Scientist: The target is a DUF1795 domain-containing protein from Planctomycetota, or possibly one domain of it: MPATFEGFGLKLLYPDNWTLAPRGEDEGDQGLTLELPTGGFLSIETLPITRGDDEILSEIDEMLREQYGSIESHEVQLDGADDNERAVDLSFYHLDLVVFSRVVLLDAPASTRDQMPIAGRLLIQFQAESRDFDANELVFTALLKQIRDT

The starting binder is a nanobody: QLQLVESGGGLVQAGGSLRLSCTASGSNYDMGWFRQGPGKEREFVAYIIYDSGKTYYADSVKGRFTISRDNAKNTLYLQMNSLKSEDTAVYYCAANVIIKGRWRLVWGKGTRVTVSS

Modelled complex:
């Protein structure tokens, strides 16, 4: 039976063996993080209109390079994306494992404005060890479809 | 279709002032100014919420730039004071519009501001 998240203008069904991570008081209404039982995560954050896509993507790339060293990345076109959605796939090594990260930027649903009047984009990140990523990619695709359909 | 037309750009000495205008073909939009300097990505400058009149500014322009709106004329303004060479850019008017259930910025064509030393 799936679990339900409602917040910051979204309603999402997700696997009930994934864990909703606690958020600090400062972070409460602007995003969520779901933890996979195997150690990966999926996060969603609302970005203000004051932040540009390239700025955000560069910050993520720099943070991962600082933490993990060599990063391979490329922009991808996901099925079902509209003309303003962007996605980047990144890969790197951690403790001899290959880790995949998929970063998606898409226009925020109209419902997010009531929670954050300067909402612009959603930032979605799905990151896991490569086998876990592959095993859960359809779950991510289904969650992304729910977000696009909101 | 919403149209945004900027005006007021030009050449100005450092320390000087300019006022940019943006006329919208419609009303009731949250609106703002963005800019793109030579060899740089487009960046946020200032934004105003239609309903509340609340304003937001980039740290680099706070205290020097003022965004305002004349609802009778459907015109957005940016008063730029104490201009610096770093302010040299094409300035874009933007409006936040719902398209197919999503917020999306609609852009003007831009107006060039050059600040000389």
């Amino acid at each position: 039976m799936p679990a339900t998240f409602e917040g910051f203008g979204l309603k999402l069904l997700y696997p009930d063996n994934w864990t909703l991570a606690p958020r600090g008081e400062d972070e409460g209404d602007q995003g969520l993080t779901l933890e996979l039982p195997t150690g990966g995560f999926l996060s969603i954050e609302t970005l203000p209109i004051t932040r540009g896509d390239d700025e955000i993507l560069s910050e993520i790339d720099e943070m991962l390079r600082e933490q993990y060293g060599s990063i391979e990345s490329h922009e991808v076109q996901l099925d079902g994306a509209d003309d303003n959605e962007r996605a980047v796939d990144l890969s790197f090594y951690h403790l001899d494992l290959v880790v995949f990260s998929r970063v998606v930027l898409l226009d925020a649903p109209a419902s997010t404005r009531d929670q954050m009047p300067i909402a612009g984009r959603l930032l979605i990140q799905f990151q896991a060890e490569s086998r876990d990523f592959d095993a859960n990619e359809l779950v991510f695709t289904a969650l992304l479809k729910q977000i696009r359909d909101t | 279709q919403l149209q945004l037309v900027e005006s007021g750009g030009g050449l100005v000495q450092a320390g000087g002032s300019l006022r940019l205008s943006c006329t919208a073909s419609g009303s009731n939009y949250d609106m703002g100014w963005f800019r793109q300097g030579p060899g740089k990505e487009r960046e946020f400058v200032a934004y105003i919420i239609y309903d509340s009149g609340k304003t937001y500014y980039a740290d680099s322009v706070k205290g020097r730039f003022t965004i305002s709106r004349d609802n009778a004329k459907n015109t957005l303004y940016l008063q730029m004071n104490s201009l610096k060479s770093e302010d040299t850019a094409v300035y874009y008017c933007a409006a936040n519009v719902i398209i197919k259930g999503r917020w999306r910025l609609v852009w003007g064509k831009g107006t060039r501001v050059t600040v000389s030393s």

Where do they meet?

Colleague: All the structures and binding effects here are predictions, with no measurements behind them. Numbering is sequential along each chain, not by an antibody scheme.

The binder's long loop, around positions 96 to 105, lies along target residues D107 to A110. Binder G101 and W103 make backbone hydrogen bonds with target A110 and A108 respectively, while binder R102 reaches the backbone of target I147 and R148. Binder R104 forms salt bridges with the target's acidic D82, D83 and D107, and binder D30 pairs with target R113. Binder Y47 rests against the hydrophobic target residues I49 and I118, with binder Y56 also touching the latter.

Scientist: Taking the best design so far as the parent each time, what do binder changes I98R and R102N do?

Colleague: They are predicted to impair binding severely. In the parent, I98 touches target A110, and R102 lies along target D107 to P109 and R148. Asparagine is probably too short to replace that arginine, and position 98 acquires a charge beside a nonpolar residue. The mutant has no reliable pose, and either change could be responsible.

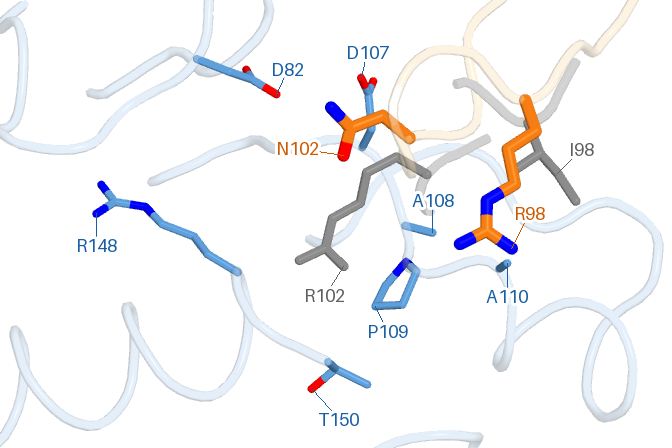
R102N and I98R overlaid on the parent's pose near target D107, A110 and R148, with old side chains gray, new ones orange and target residues blue. Here and below, any dashes link polar atoms that lie close in one sampled model; a bond that most other predictions lack is treated as absent in the text.

Scientist: What about D51G with R104N?

Colleague: That mutant is predicted to bind far worse and cannot be placed with confidence. Binder D51 has no consistent partner in this parent, whereas R104 engages target D82, D83 and D107. A short, neutral asparagine cannot form those salt bridges, which seems the likelier cause, though the glycine may contribute.

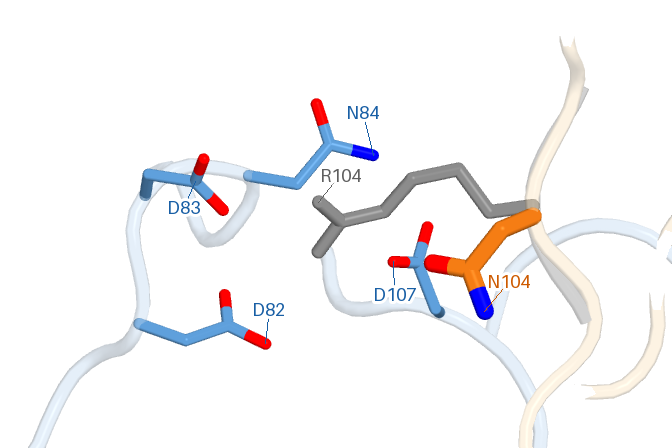
R104N overlaid on the parent's pose, with target D82, D83, N84 and D107.

Scientist: And I49L with N96R in the binder?

Colleague: The pair is predicted to improve binding, and this mutant becomes the parent. Binder position 49 only grazes the target with either side chain. N96 hardly reaches it, but R96 hydrogen-bonds to the backbone of target P117 and A119 and leans on I118. Those contacts plausibly outweigh repulsion from nearby target R113, although the changes are not separated.

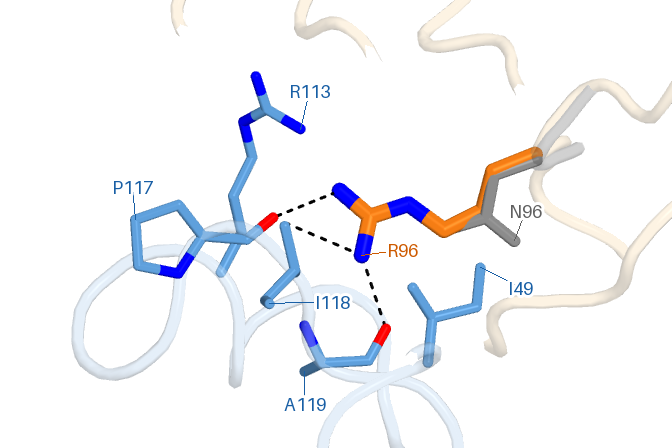
N96R with target I49, R113, P117, I118 and A119.

Scientist: What happens with R96V?

Colleague: A large predicted loss. Valine removes the like-charge pairing with target R113, but its side chain cannot hydrogen-bond to target P117 or A119, and no dependable pose emerges. This suggests the arginine's bonds are worth more than the repulsion costs.

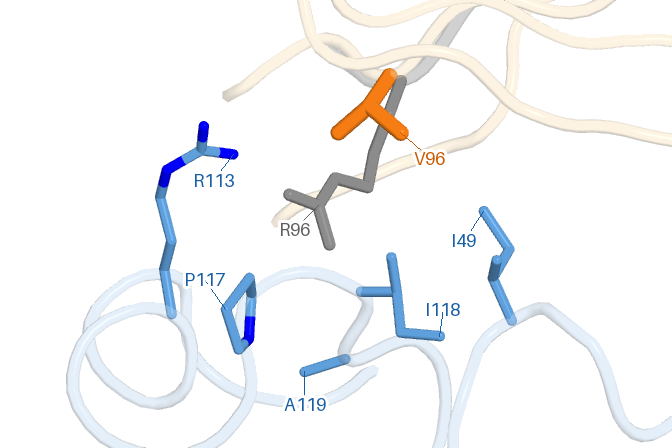
R96V overlaid on the parent's pose, with target R113 and P117 to A119.

Scientist: How do I98F and W103I fare?

Colleague: They are expected to reduce affinity. F98 touches target R113 as well as A110. I103 keeps the main-chain bond to target A108, but loses tryptophan's hydrogen bond to A110 and its contact with R113, while picking up P109 and G120. Binder Y47 and R102 also lose some packing, so the new contacts may come at their neighbours' expense.

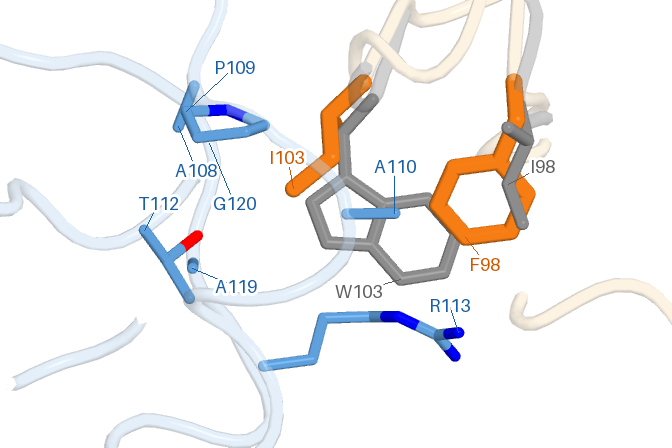
W103I and I98F with target A108 to A110, R113, A119 and G120.

Scientist: What about G101E with R102K?

Colleague: Binding is predicted to diminish sharply. E101 retains the backbone bond to target A110. The parent's R102 hydrogen-bonds to the backbone of target D107, I147, R148 and T150, and lysine keeps only the bond to R148. Positive charge may be insufficient without arginine's broad, hydrogen-donating guanidinium group, though the loss of glycine could also matter.

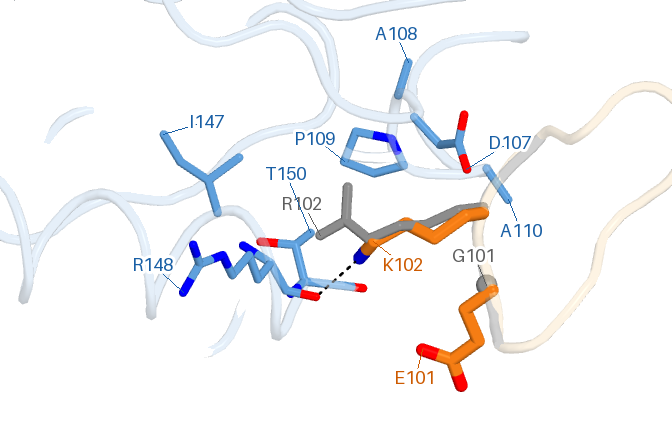
R102K and G101E with target D107 to A110, I147, R148 and T150.

Scientist: And R96L?

Colleague: It is predicted to bind much worse, with no trustworthy pose. Leucine is longer than valine but equally unable to bond to the backbone of target P117 and A119. Hydrophobic bulk appears to be no substitute for polar contacts here.

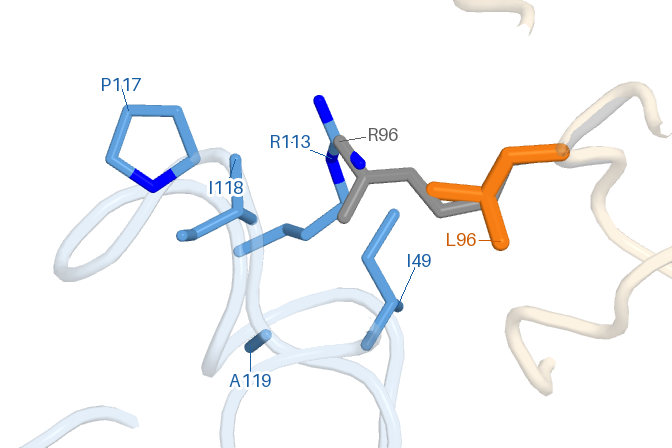
R96L with target I49, R113 and P117 to A119.

Scientist: What does G101M do?

Colleague: It is expected to reduce affinity greatly, and the binder's placement becomes uncertain. G101 bonds to target A110 through its backbone, which methionine could also do, so the contacts don't explain this. The loop may need a bend that glycine adopts more easily.

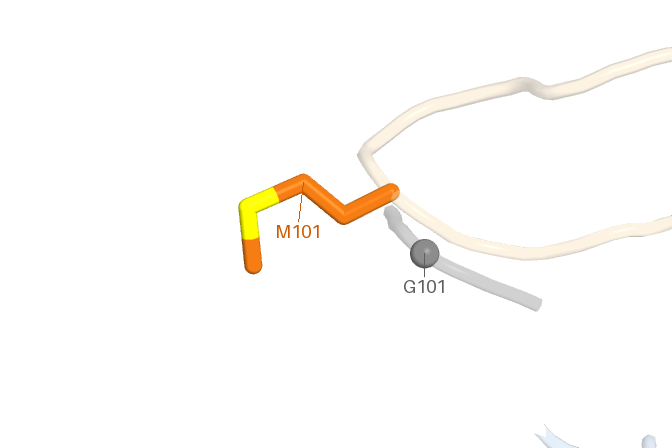
G101M overlaid on the parent's pose, with no target residue close enough to draw.

Scientist: How about Y47E with D51W?

Colleague: The predicted loss is large, and no convincing pose remains. Glutamate puts a charge where Y47 covers the hydrophobic target I49 and I118. In this parent, binder D51 forms a salt bridge with target R113, which tryptophan cannot keep. Either could account for the result.

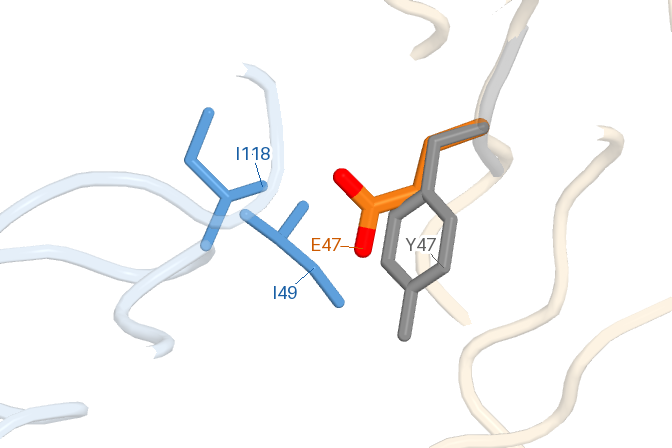
Y47E overlaid on the parent's pose, with target I49 and I118.

Scientist: And G101I with W103S?

Colleague: Together they are predicted to impair binding heavily, leaving the pose unresolved. Serine is too small to reproduce W103's packing against target A110, R113 and A119, and branched isoleucine may restrict the loop where glycine bonds to target A110.

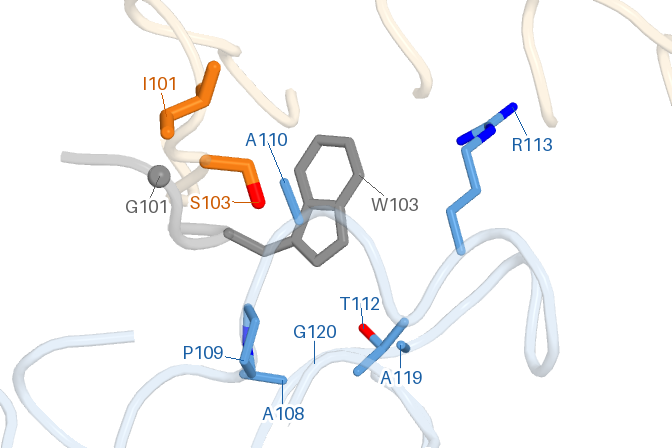
W103S and G101I overlaid on the parent's pose, with target A108 to A110, R113 and A119.

Scientist: What do Y47F and I98E do?

Colleague: They are expected to enhance affinity, and both are carried forward. F47 stays against target I49, though contact with target I118 drops out, and E98 touches target A110 as isoleucine does. The contacts don't explain the gain. Shedding a hydroxyl may suit the hydrophobic patch, and a negative charge may suit the surroundings of target R113, but no new salt bridge appears.

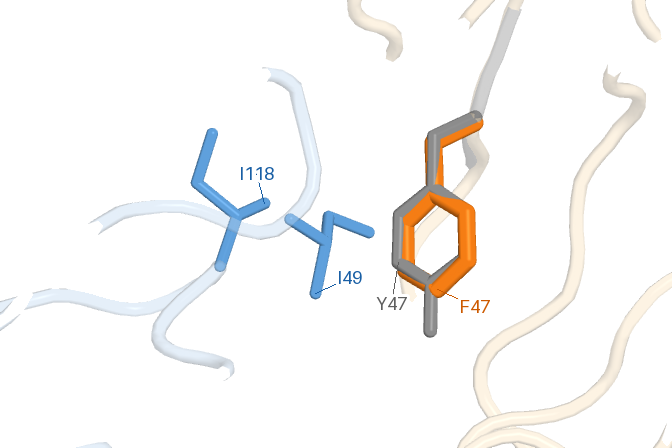
Y47F with target I49 and I118.

Scientist: What about R96S with E98D?

Colleague: This mutant is predicted to bind worse. Serine trades arginine's bonds to target P117 and A119 for a hydrogen bond to target R113, and the shorter D98 scarcely reaches target A110. Binder R102 and W103 lose some packing too. Both new side chains may simply lack reach.

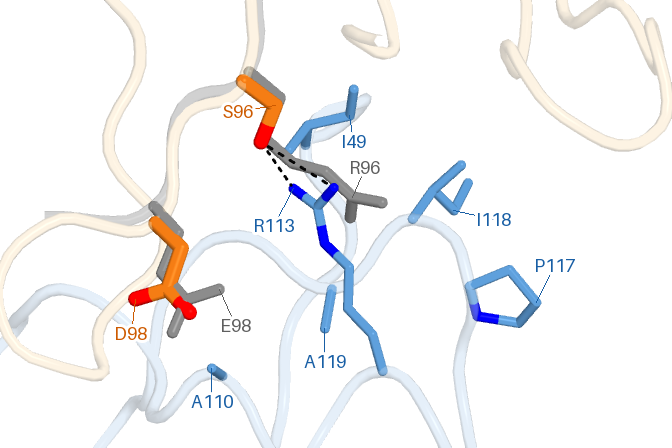
R96S and E98D with target A110, R113 and P117 to A119.

Scientist: And W103F?

Colleague: That change is predicted to boost binding and joins the parent. Phenylalanine keeps the main-chain bond to target A108 and the packing against target A110, R113 and A119. Tryptophan's hydrogen bond to A110 disappears, so it seems dispensable. The smaller ring may fit more comfortably, though the contacts alone don't show why.

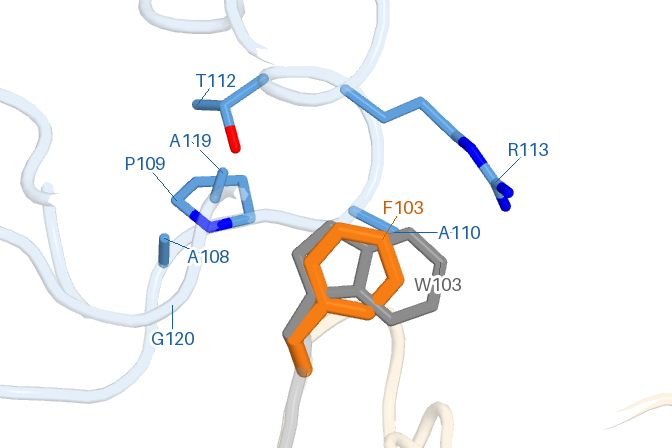
W103F with target A108 to A110, R113 and A119.

Scientist: How do F47Y and R96A fare?

Colleague: They bring a steep predicted loss. Both this parent's F47 and the restored tyrosine touch target I49 and I118. Alanine, however, gives up the bonds to target P117 and A119 and merely brushes R113. That points toward position 96, without excluding a cost from the tyrosine.

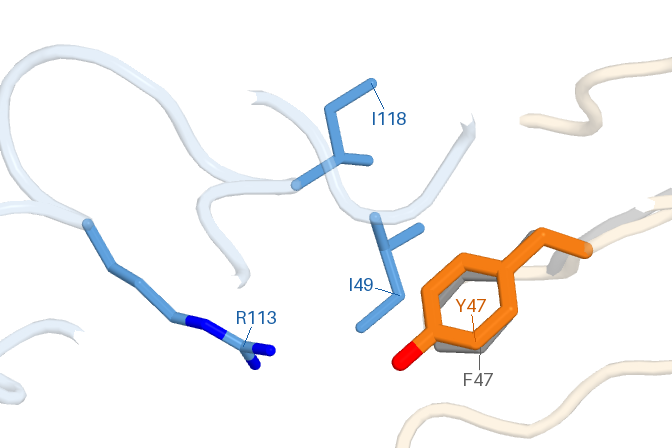
F47Y with target I49, R113 and I118.

Scientist: What about Y56W with R102Y?

Colleague: Affinity is expected to fall greatly, and the mutant has no well-defined pose. Tyrosine is unlikely to reproduce R102's bonds to the backbone of target D107, I147 and R148. The bulkier W56 might also fit poorly where Y56 meets target I118.

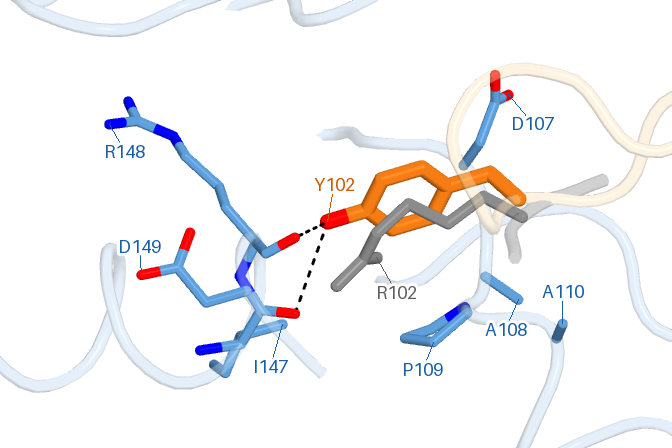
R102Y with target D107 to A110 and I147 to D149.

Scientist: And E98D with R104K?

Colleague: They are predicted to diminish binding, although both charges are preserved. D98 still touches target A110. Lysine keeps the salt bridge to target D107, but loses those to D82 and D83 and the contact with N84. Arginine's wider tip seems better able to span this acidic cluster, though E98D may share the blame.

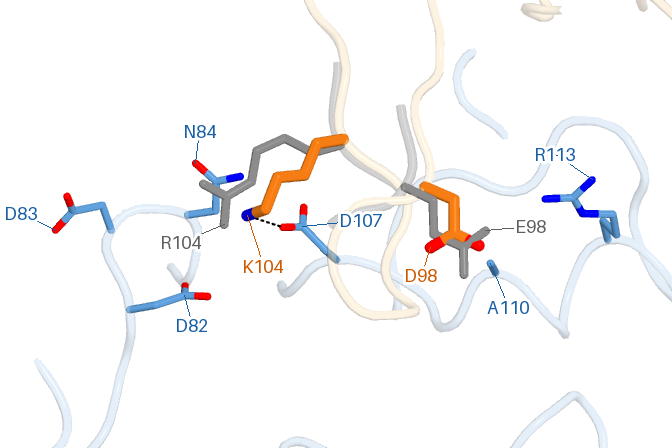
R104K and E98D with target D82 to N84, D107, A110 and R113.

Scientist: What does G101W do?

Colleague: It is predicted to impair binding drastically, and no reliable pose shows whether the backbone bond to target A110 survives. As with methionine, the change stands alone, strengthening the inference that this spot needs glycine's flexibility or small size.

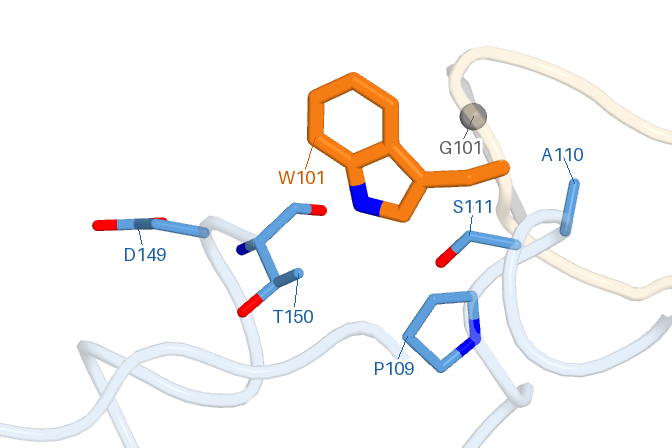
G101W overlaid on the parent's pose, with target P109 to S111, D149 and T150.

Scientist: How about L49V with E98D?

Colleague: The mutant is predicted to bind worse. Binder L49 skims target P117 and I118, and valine skims only P117. D98 draws back from target A110, and binder R102 loses its packing against target A108. That last effect recurs in every mutant containing E98D, hinting that glutamate helps seat the loop, but E98D never appears alone.

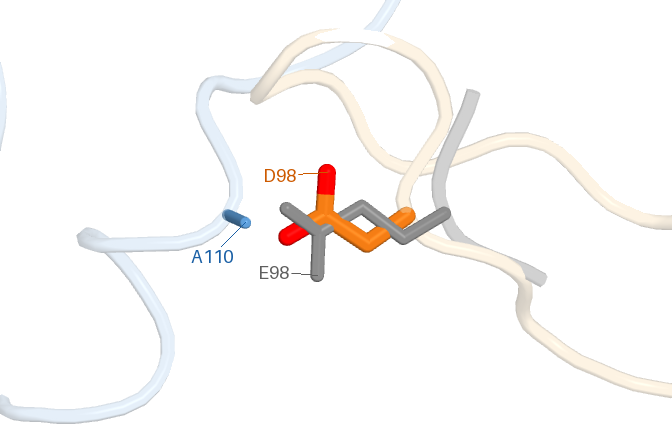
E98D with target A110.

Scientist: Which design comes out best overall?

Colleague: The one carrying Y47F, I49L, N96R, I98E and W103F. It has a confidently modelled interface and is predicted to bind far better than the start: QLQLVESGGGLVQAGGSLRLSCTASGSNYDMGWFRQGPGKEREFVAFILYDSGKTYYADSVKGRFTISRDNAKNTLYLQMNSLKSEDTAVYYCAARVEIKGRFRLVWGKGTRVTVSS

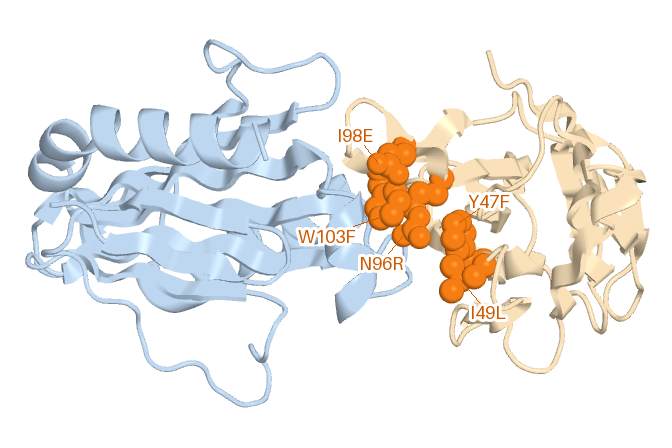
The whole final complex, with the target pale blue, the binder pale orange and side chains that differ from the start as orange spheres.

Scientist: So what does this target want from a binder?

Colleague: The predictions favor arginines that reach its exposed backbone and acidic cluster. Binder R96 bonds to target P117 and A119, binder R102 to target D107, I147 and R148, and binder R104 bridges target D82, D83 and D107.

They also favor a loop that pairs its backbone with target A108 and A110, with glycine at binder 101 and an aromatic ring at 103, preferably phenylalanine. Binder F47 and Y56 cover the hydrophobic patch at target I49 and I118. The case for binder F47, L49 and E98 is less direct, since each arrives alongside another change.

The predictions argue against bulk at 101 and aliphatic side chains at 96. With less certainty, because the changes are paired, they also discourage a negative charge at 47, aspartate at 98, a nonaromatic residue at 103, and lysine at 102 or 104. On this surface, reach and hydrogen-bonding geometry appear to matter along with charge.